# An antibody Fv against a cold-shock domain protein

The starting design was an antibody Fv modelled against the strands and loops of a cold-shock domain (CSD)-containing protein from Sphingobacteriaceae. All structures here were computed, so every effect on binding is a prediction rather than a measurement.

Target: MYTGVIKWYNPIRGFGFIAPDGGKEMVYADNQKLIGIYRRSLVVGTKVRFDLEQGQVGCQATNIVVLNMGFD

Starting design: VH: QVQLVQSGAEVKKPGASVKVSCKAFGYTSTESFIHWVRQAPGQGLEWVGWIFLELGYTRYAQKFQGRVTMTRDTSISTAYMELSRLRSDDTAVYYCARLRLFPDDYSDSWGQGTMVTVSS VL: DIQMTQSPSSVSASVGDRVTIACQASQYISNKLNWYQQRPGKAPQLLIYAASNLESGVPSRFSGSGSGTDFTLTINSLQPEDFATYYCQQSKIVPFTFGGGTKLEIK

The two are predicted to dock like this:
């Protein structure tokens, strides 16, 4: 289980990149791996939690969950 | 339609480096991957890696990790592949390509290939 | 890495014949299988993506089938311009690996 921030995202193309916490290599994110109903609400700077898998572009994110900032 | 035009043939000695360019023409987006694929004479195709043009992020096949560097200059729509510490089994035609991998990908487009010959 | 085994390595056939080329993956790849044609001295060209979908501009005499690990490319009514080498390629997991190729010789 990893955390990071959306660094770049194209909602029309349905993919982006996550900058993992701790300075690790950027990770590809397919919106089909996003858990929940907020696929189109991803923006740069969104905090996420995710797992790693091997896929069509190499090491990539799966089980991606948008994290609340604590503003209730 | 995208057209990929590569730099000319190269002859190198073992231990040298080579840098191949791949210039894109036509309607292009920097939100795309350029792949590099090589083919030794009389042999099959081998995937080397990709670069994502917008951000410059790369992924390389493990076999090339540490010897290959892919870069780009988006201001001139050009991607580059540099292979270092050349040896004779690096002799091949090197192709750049946009490959159909994702639902929204454009159709495949391949450069004409660049022959790299490594001989002593 | 996923190994792609292609057979036959070469085939001779006449214009008008039906040719079938086989490709087997070393592990499950669902339908993530492409077919390429490479004419002598030219870059590869995509014929079939996702096992069975014709790329735009590819003649309907080409067809692909299969899923999982076993795939075929079929050329119906072979034409003189079909003299080429054909490659399968898995597109499920990098590194994208290619089959060894099938050289089609026209008599």
């Amino acid at each position: 289980m990893y955390t990071g921030v959306i660094k770049w995202y194209n909602p029309i193309r349905g993919f982006g990149f996550i900058a993992p916490d701790g300075g690790k290599e950027m990770v590809y994110a397919d919106n089909q791996k996003l858990i929940g109903i907020y696929r189109r609400s991803l923006v740069v700077g969104t905090k996420v939690r995710f797992d790693l898998e091997q896929g069509q572009v190499g090491c990539q994110a799966t089980n991606i969950v948008v994290l609340n900032m604590g503003f209730d | 339609q995208v057209q990929l035009v590569q730099s000319g043939a190269e002859v190198k000695k073992p231990g040298a480096s080579v840098k191949v360019s791949c210039k894109a023409f036509g309607y292009t987006s920097t939100e795309s991957f350029i792949h590099w694929v090589r083919q030794a004479p009389g042999q099959g195709l081998e995937w080397v890696g990709w670069i994502f043009l917008e951000l410059g992020y790369t992924r390389y096949a493990q076999k090339f990790q540490g010897r290959v560097t892919m870069t780009r200059d988006t201001s001139i729509s050009t991607a580059y592949m540099e292979l270092s510490r050349l040896r004779s089994d690096d002799t091949a035609v090197y192709y750049c390509a946009r490959l159909r991998l994702f639902p929204d990908d454009y159709s495949d487009s391949w450069g004409q290939g660049t022959m790299v010959t490594v001989s002593s | 890495d996923i190994q792609m085994t292609q057979s036959p390595s070469s085939v001779s056939a006449s214009v008008g014949d039906r040719v079938t080329i086989a490709c087997q993956a070393s592990q499950y790849i669902s339908n993530k299988l492409n077919w390429y044609q490479q004419r002598p001295g030219k870059a590869p060209q995509l014929l079939i993506y996702a096992a069975s979908n014709l790329e735009s501009g590819v003649p309907s005499r080409f067809s692909g089938s299969g899923s999982g690990t076993d795939f075929t490319l079929t050329i119906n009514s072979l034409q003189p311009e079909d003299f080429a080498t054909y490659y399968c390629q898995q597109s499920k997991i990098v590194p994208f690996t290619f089959g060894g190729g099938t050289k089609l010789e026209i008599k």

Residues are numbered sequentially along each chain, not by an antibody scheme. Heavy Phe33, Trp50, Phe52 and Tyr57 covered an aromatic face formed by target Trp8, Phe15, Phe17 and Tyr28. Light CDR3 and heavy CDR3 met the target loop from Gly55 to Gly58, while heavy Arg59 and Asp105 formed salt bridges with target Glu25 and Arg13, respectively.

Each variant was made from and compared with the template, meaning the best design so far.

## Light CDR3 and heavy position 33

Variant 1, light p.Lys92Asn + p.Ile93Tyr, left computed binding about the same and was not kept. Light Asn92 preserved the hydrogen bond to target Gln56, which joined backbone to backbone and used no side chain. Light Tyr93 rested against target Gln54, which isoleucine had only grazed, without evident benefit.

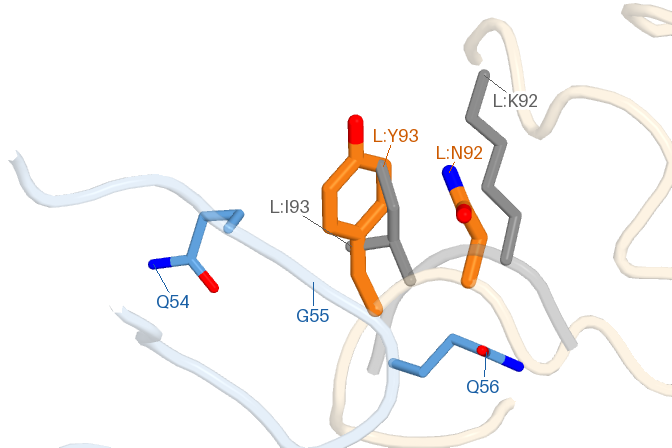
Light p.Lys92Asn + p.Ile93Tyr beside target Gln54, Gly55 and Gln56, with old side chains gray, new ones orange and target residues blue. These views use one predicted model apiece and draw its polar contacts as dashes; only those that persist from model to model count as bonds in the text.

Variant 2, light p.Ile93Glu + p.Val94Thr, gave a predicted loss. Light Val94 had lain against target Val57 and Gly58, a nonpolar spot that may suit threonine's hydroxyl poorly. The variant could not be placed reliably, however, and the new charge at light 93 might also have mattered.

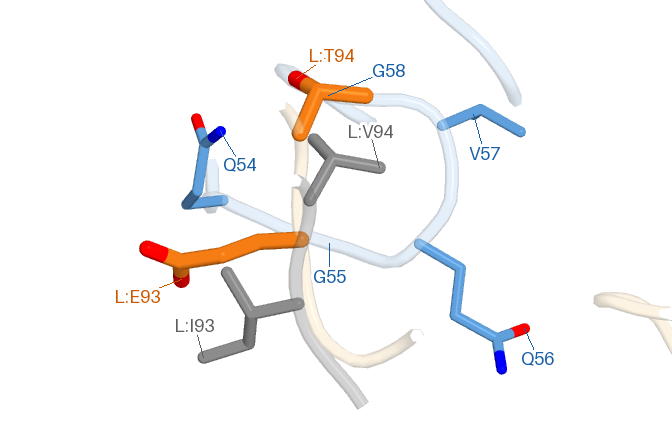
Light p.Ile93Glu + p.Val94Thr along target Gln54 to Gly58.

Variant 3, heavy p.Phe33Val + light p.Lys92Leu, was expected to reduce affinity greatly. Heavy Phe33 had spanned target Phe17, Tyr28 and Val57, probably beyond valine's reach, whereas light Lys92 had bonded through its backbone. No dependable complex emerged to check that reading.

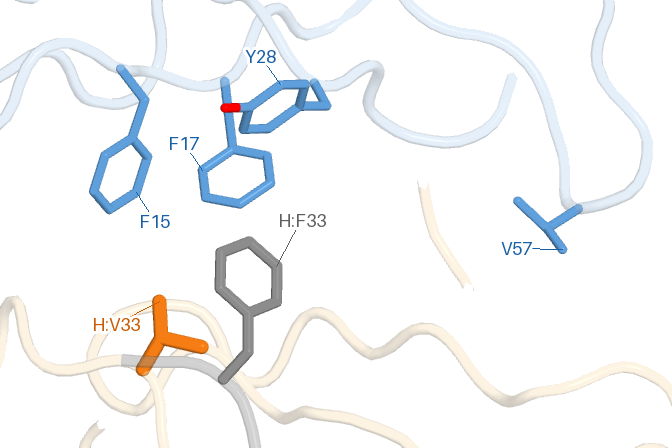
Heavy p.Phe33Val among target Phe15, Phe17, Tyr28 and Val57.

With variant 4, heavy p.Pro103Met + light p.Val94Leu, computed binding went up sharply, and this became the template. Light Leu94 kept valine's backbone hydrogen bond to target Gly55 and its packing on Val57 and Gly58, and also reached Gln56. Neither residue at heavy 103 touched the target consistently. A closer fit to the loop is a plausible explanation, although the gain belonged to the pair.

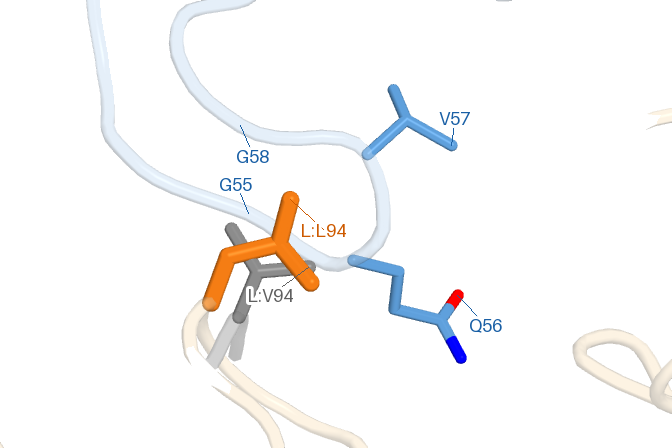
Light p.Val94Leu beside target Gly55 to Gly58.

## The heavy loops and the aromatic face

Variant 5, heavy p.Met103Pro + p.Tyr106Asp, made little predicted difference, so the template stayed. Heavy 106 lost its packing on target Arg13, and heavy Phe33 lost target Phe17, but heavy Asp104 gained a possibly compensating salt bridge to that arginine. Heavy Met103 appeared dispensable in this setting.

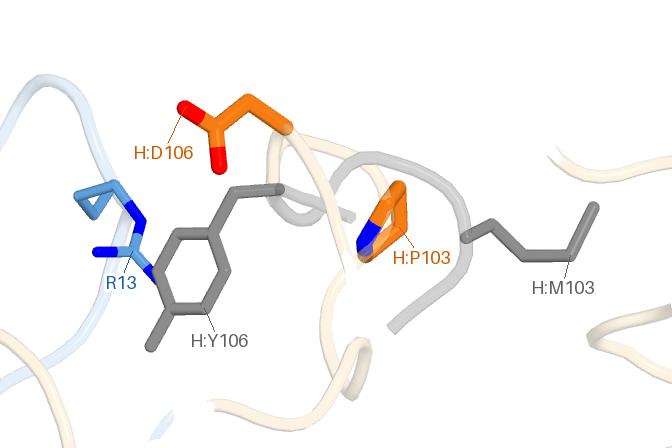
Heavy p.Met103Pro + p.Tyr106Asp with target Arg13.

Variant 6, heavy p.Trp50Leu + p.Tyr57Met, was about as likely to bind as the template, by the model, and was set aside. Heavy Leu50 could not supply tryptophan's hydrogen bond to the target Val57 backbone, but heavy Arg59 now bonded there and to the target Cys59 backbone, perhaps offsetting this. Heavy Met57 covered target Phe17 and Met26 as tyrosine had.

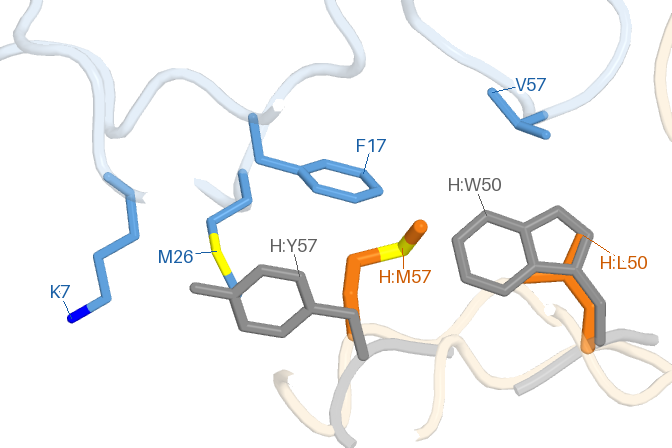
Heavy p.Trp50Leu + p.Tyr57Met near target Phe17, Met26 and Val57.

Variant 7, heavy p.Phe52Tyr + p.Tyr106Phe, brought a large predicted loss. Heavy Tyr52 still met target Trp8, Phe15 and Phe17, while heavy 106 lost target Arg13, as had been tolerated in variant 5. The contacts therefore did not explain the result. Burying a hydroxyl among aromatic rings may have been costly.

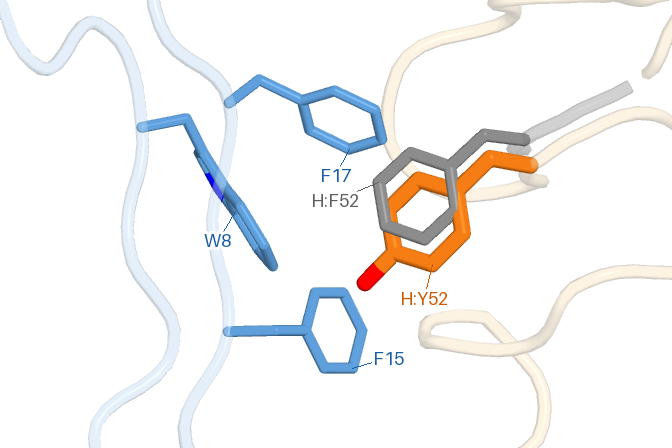
Heavy p.Phe52Tyr against target Trp8, Phe15 and Phe17.

For variant 8, heavy p.Phe33Arg + light p.Ile93Tyr, computed binding went down. Heavy Arg33 retained target Val57 but gave up Phe15, Phe17 and Tyr28, and contacts around target Gln56 rearranged. Light 93 stayed on target Gln54. A flexible, charged side chain seemed a poor substitute for the ring.

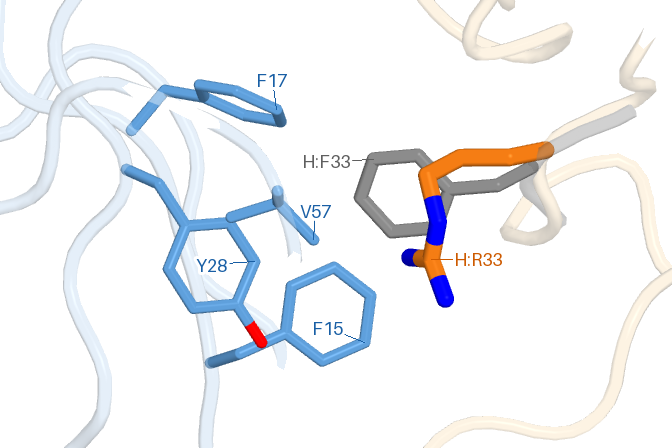
Heavy p.Phe33Arg with target Phe15, Phe17, Tyr28 and Val57.

Variant 9, heavy p.Phe52Val + p.Phe102Ser, was far less likely to bind, by the model, and had no reliable placement. In the template, heavy Phe102 only brushed target Tyr28 and Gln56, while heavy Phe52 sat against the aromatic cluster. Shrinking the latter may have left a gap, though both rings were removed together.

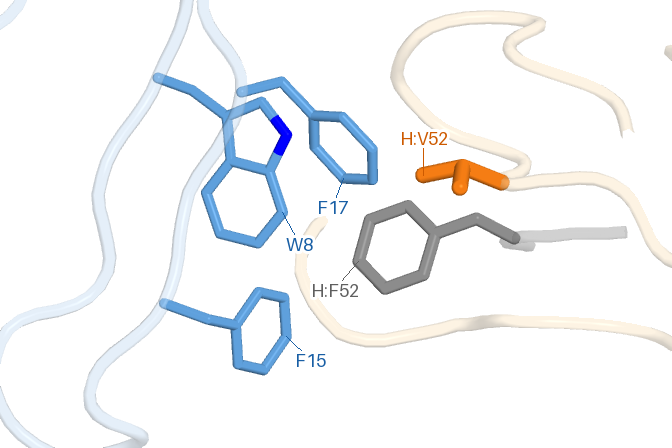
Heavy p.Phe52Val facing target Trp8, Phe15 and Phe17.

Variant 10, heavy p.Tyr57Phe + p.Tyr106Gln, left predicted affinity essentially unchanged and was not carried forward. Heavy Phe57 held target Phe17 and Met26, suggesting that the hydroxyl was unnecessary. Heavy 106 again lost target Arg13, while heavy Phe102 picked up target Val57.

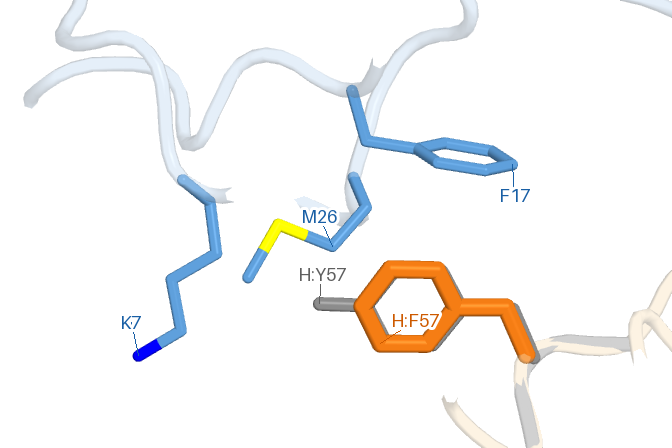
Heavy p.Tyr57Phe near target Lys7, Phe17 and Met26.

Variant 11, heavy p.Phe52Thr + light p.Ile93His, was expected to reduce affinity severely. The Fv found no convincing position, leaving unknown the fate of the contact between light 93 and target Gln54. Small, polar threonine probably could not replace phenylalanine on the aromatic face.

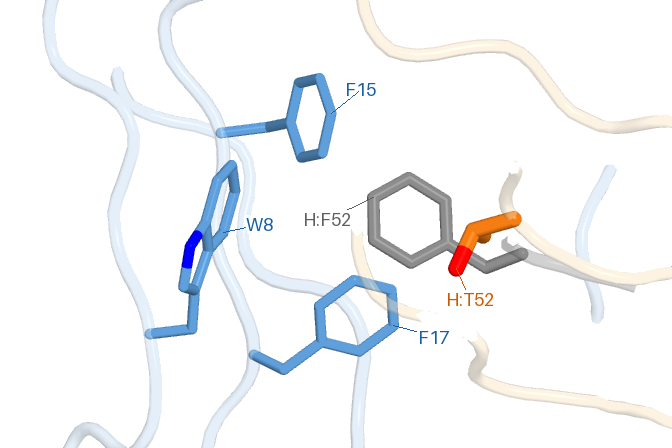
Heavy p.Phe52Thr beside target Trp8, Phe15 and Phe17.

## The target loop around Gln56

Variant 12, heavy p.Phe52Tyr + light p.Leu94Phe, produced a large predicted loss and no trustworthy complex. Phenylalanine may have crowded the target loop where light Leu94 had fitted. Yet heavy Tyr52 had already appeared in a large predicted loss, so this variant said little about light 94 alone.

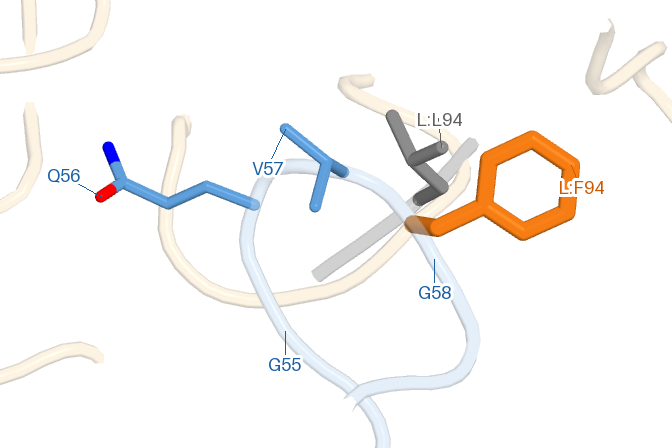
Light p.Leu94Phe beside target Gly55 to Gly58, with the variant superimposed on the template's pose.

In variant 13, heavy p.Leu101Phe + light p.Leu94Trp, computed binding fell steeply. Light Trp94 lost the backbone hydrogen bond to target Gly55 and the packing on Gln56, and heavy Phe101 lost the backbone bond to target Gln56. Heavy Phe33 also left target Tyr28 and Val57, and heavy Trp50 lost its hydrogen bond. The added bulk seemingly disturbed the fit around the whole loop.

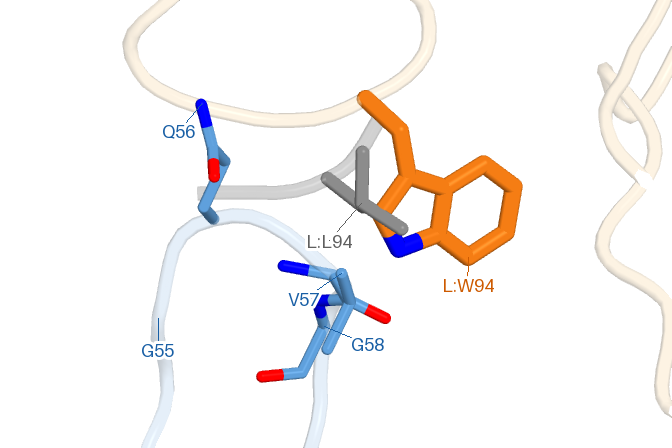
Light p.Leu94Trp along target Gly55 to Gly58.

## Target Arg13 and the rim

Variant 14, heavy p.Glu31Asp + p.Ser32Tyr, gave a predicted gain and became the template. Like glutamate, heavy Asp31 touched target Trp8 and hydrogen-bonded with Asn10 and Arg13, but it added packing and a salt bridge to that arginine. The shorter side chain may have placed its charge better, although heavy Tyr32, now grazing the same arginine, could have contributed. Target Gln56 meanwhile lost its bond to heavy Leu101 and gained contact with light Lys32.

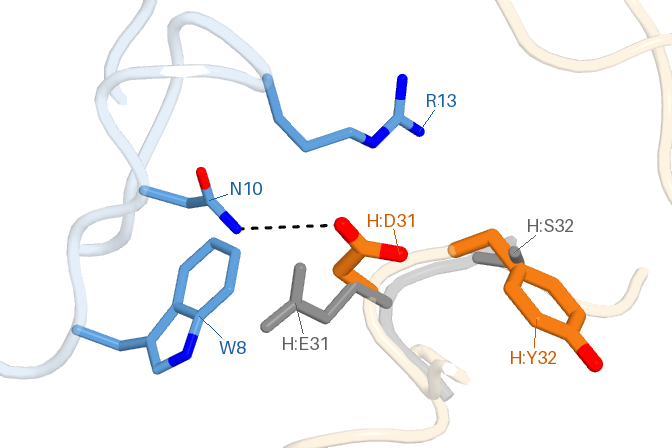
Heavy p.Glu31Asp + p.Ser32Tyr with target Trp8, Asn10 and Arg13.

With variant 15, heavy p.Arg59His + p.Tyr106Trp, computed binding stayed about level, and the template was retained. Heavy Arg59 only skimmed the target in this template, as did its replacement. Heavy Trp106 still lay on target Arg13, while heavy Asp105 lost its salt bridge there and light Lys32 left target Gln56, at no apparent net cost.

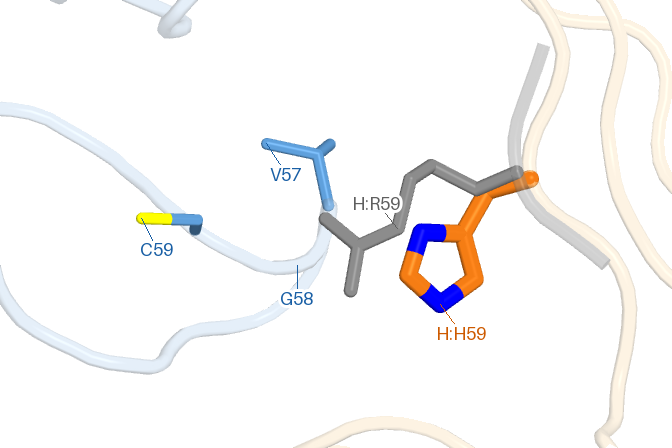
Heavy p.Arg59His near target Val57, Gly58 and Cys59.

Variant 16, heavy p.Tyr57Leu + p.Phe102Lys, was expected to enhance affinity and became the template. Heavy Leu57 kept target Phe17 and Met26, and heavy 102 exchanged a glancing contact with target Arg13 for one with Asp30. These contacts did not clearly explain the gain. Leucine may have fitted more snugly, or lysine may have been attracted to the nearby acid.

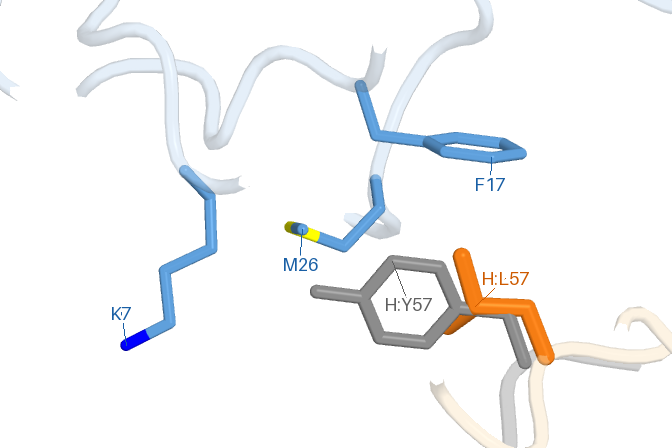
Heavy p.Tyr57Leu beside target Lys7, Phe17 and Met26.

## The whole interface

Variant 16 ranked best overall, with a confidently modelled interface and a large predicted gain over the start. It carried heavy p.Glu31Asp + p.Ser32Tyr + p.Tyr57Leu + p.Phe102Lys + p.Pro103Met and light p.Val94Leu.

Final design: VH: QVQLVQSGAEVKKPGASVKVSCKAFGYTSTDYFIHWVRQAPGQGLEWVGWIFLELGLTRYAQKFQGRVTMTRDTSISTAYMELSRLRSDDTAVYYCARLRLKMDDYSDSWGQGTMVTVSS VL: DIQMTQSPSSVSASVGDRVTIACQASQYISNKLNWYQQRPGKAPQLLIYAASNLESGVPSRFSGSGSGTDFTLTINSLQPEDFATYYCQQSKILPFTFGGGTKLEIK

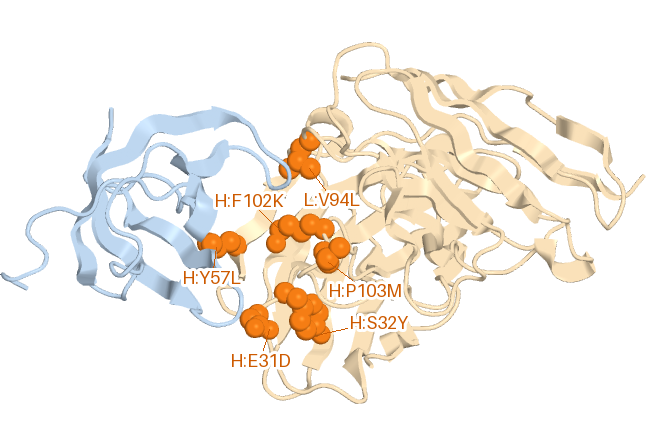
The final complex, with the target pale blue, the binder pale orange and side chains that differ from the start as orange spheres.

The predictions favored phenylalanine at heavy 33 and 52 to cover the target's aromatic face. On the target's Gly55 to Gly58 loop they favored a medium-sized nonpolar side chain, leucine, at light 94, with light Ser91, light Phe96 and heavy Leu101 surrounding target Gln56. The best design also placed a short acid at heavy 31 beside target Arg13, leucine at heavy 57 and lysine at heavy 102. Heavy 57 accepted several hydrophobic residues, and heavy 50, 59, 103 and 106 tolerated some change.

Because mutations came in pairs, these preferences remain inferences. The predictions argued most consistently against smaller or more polar residues at heavy 33 and 52, even tyrosine at 52, and against threonine or bulky aromatic rings at light 94.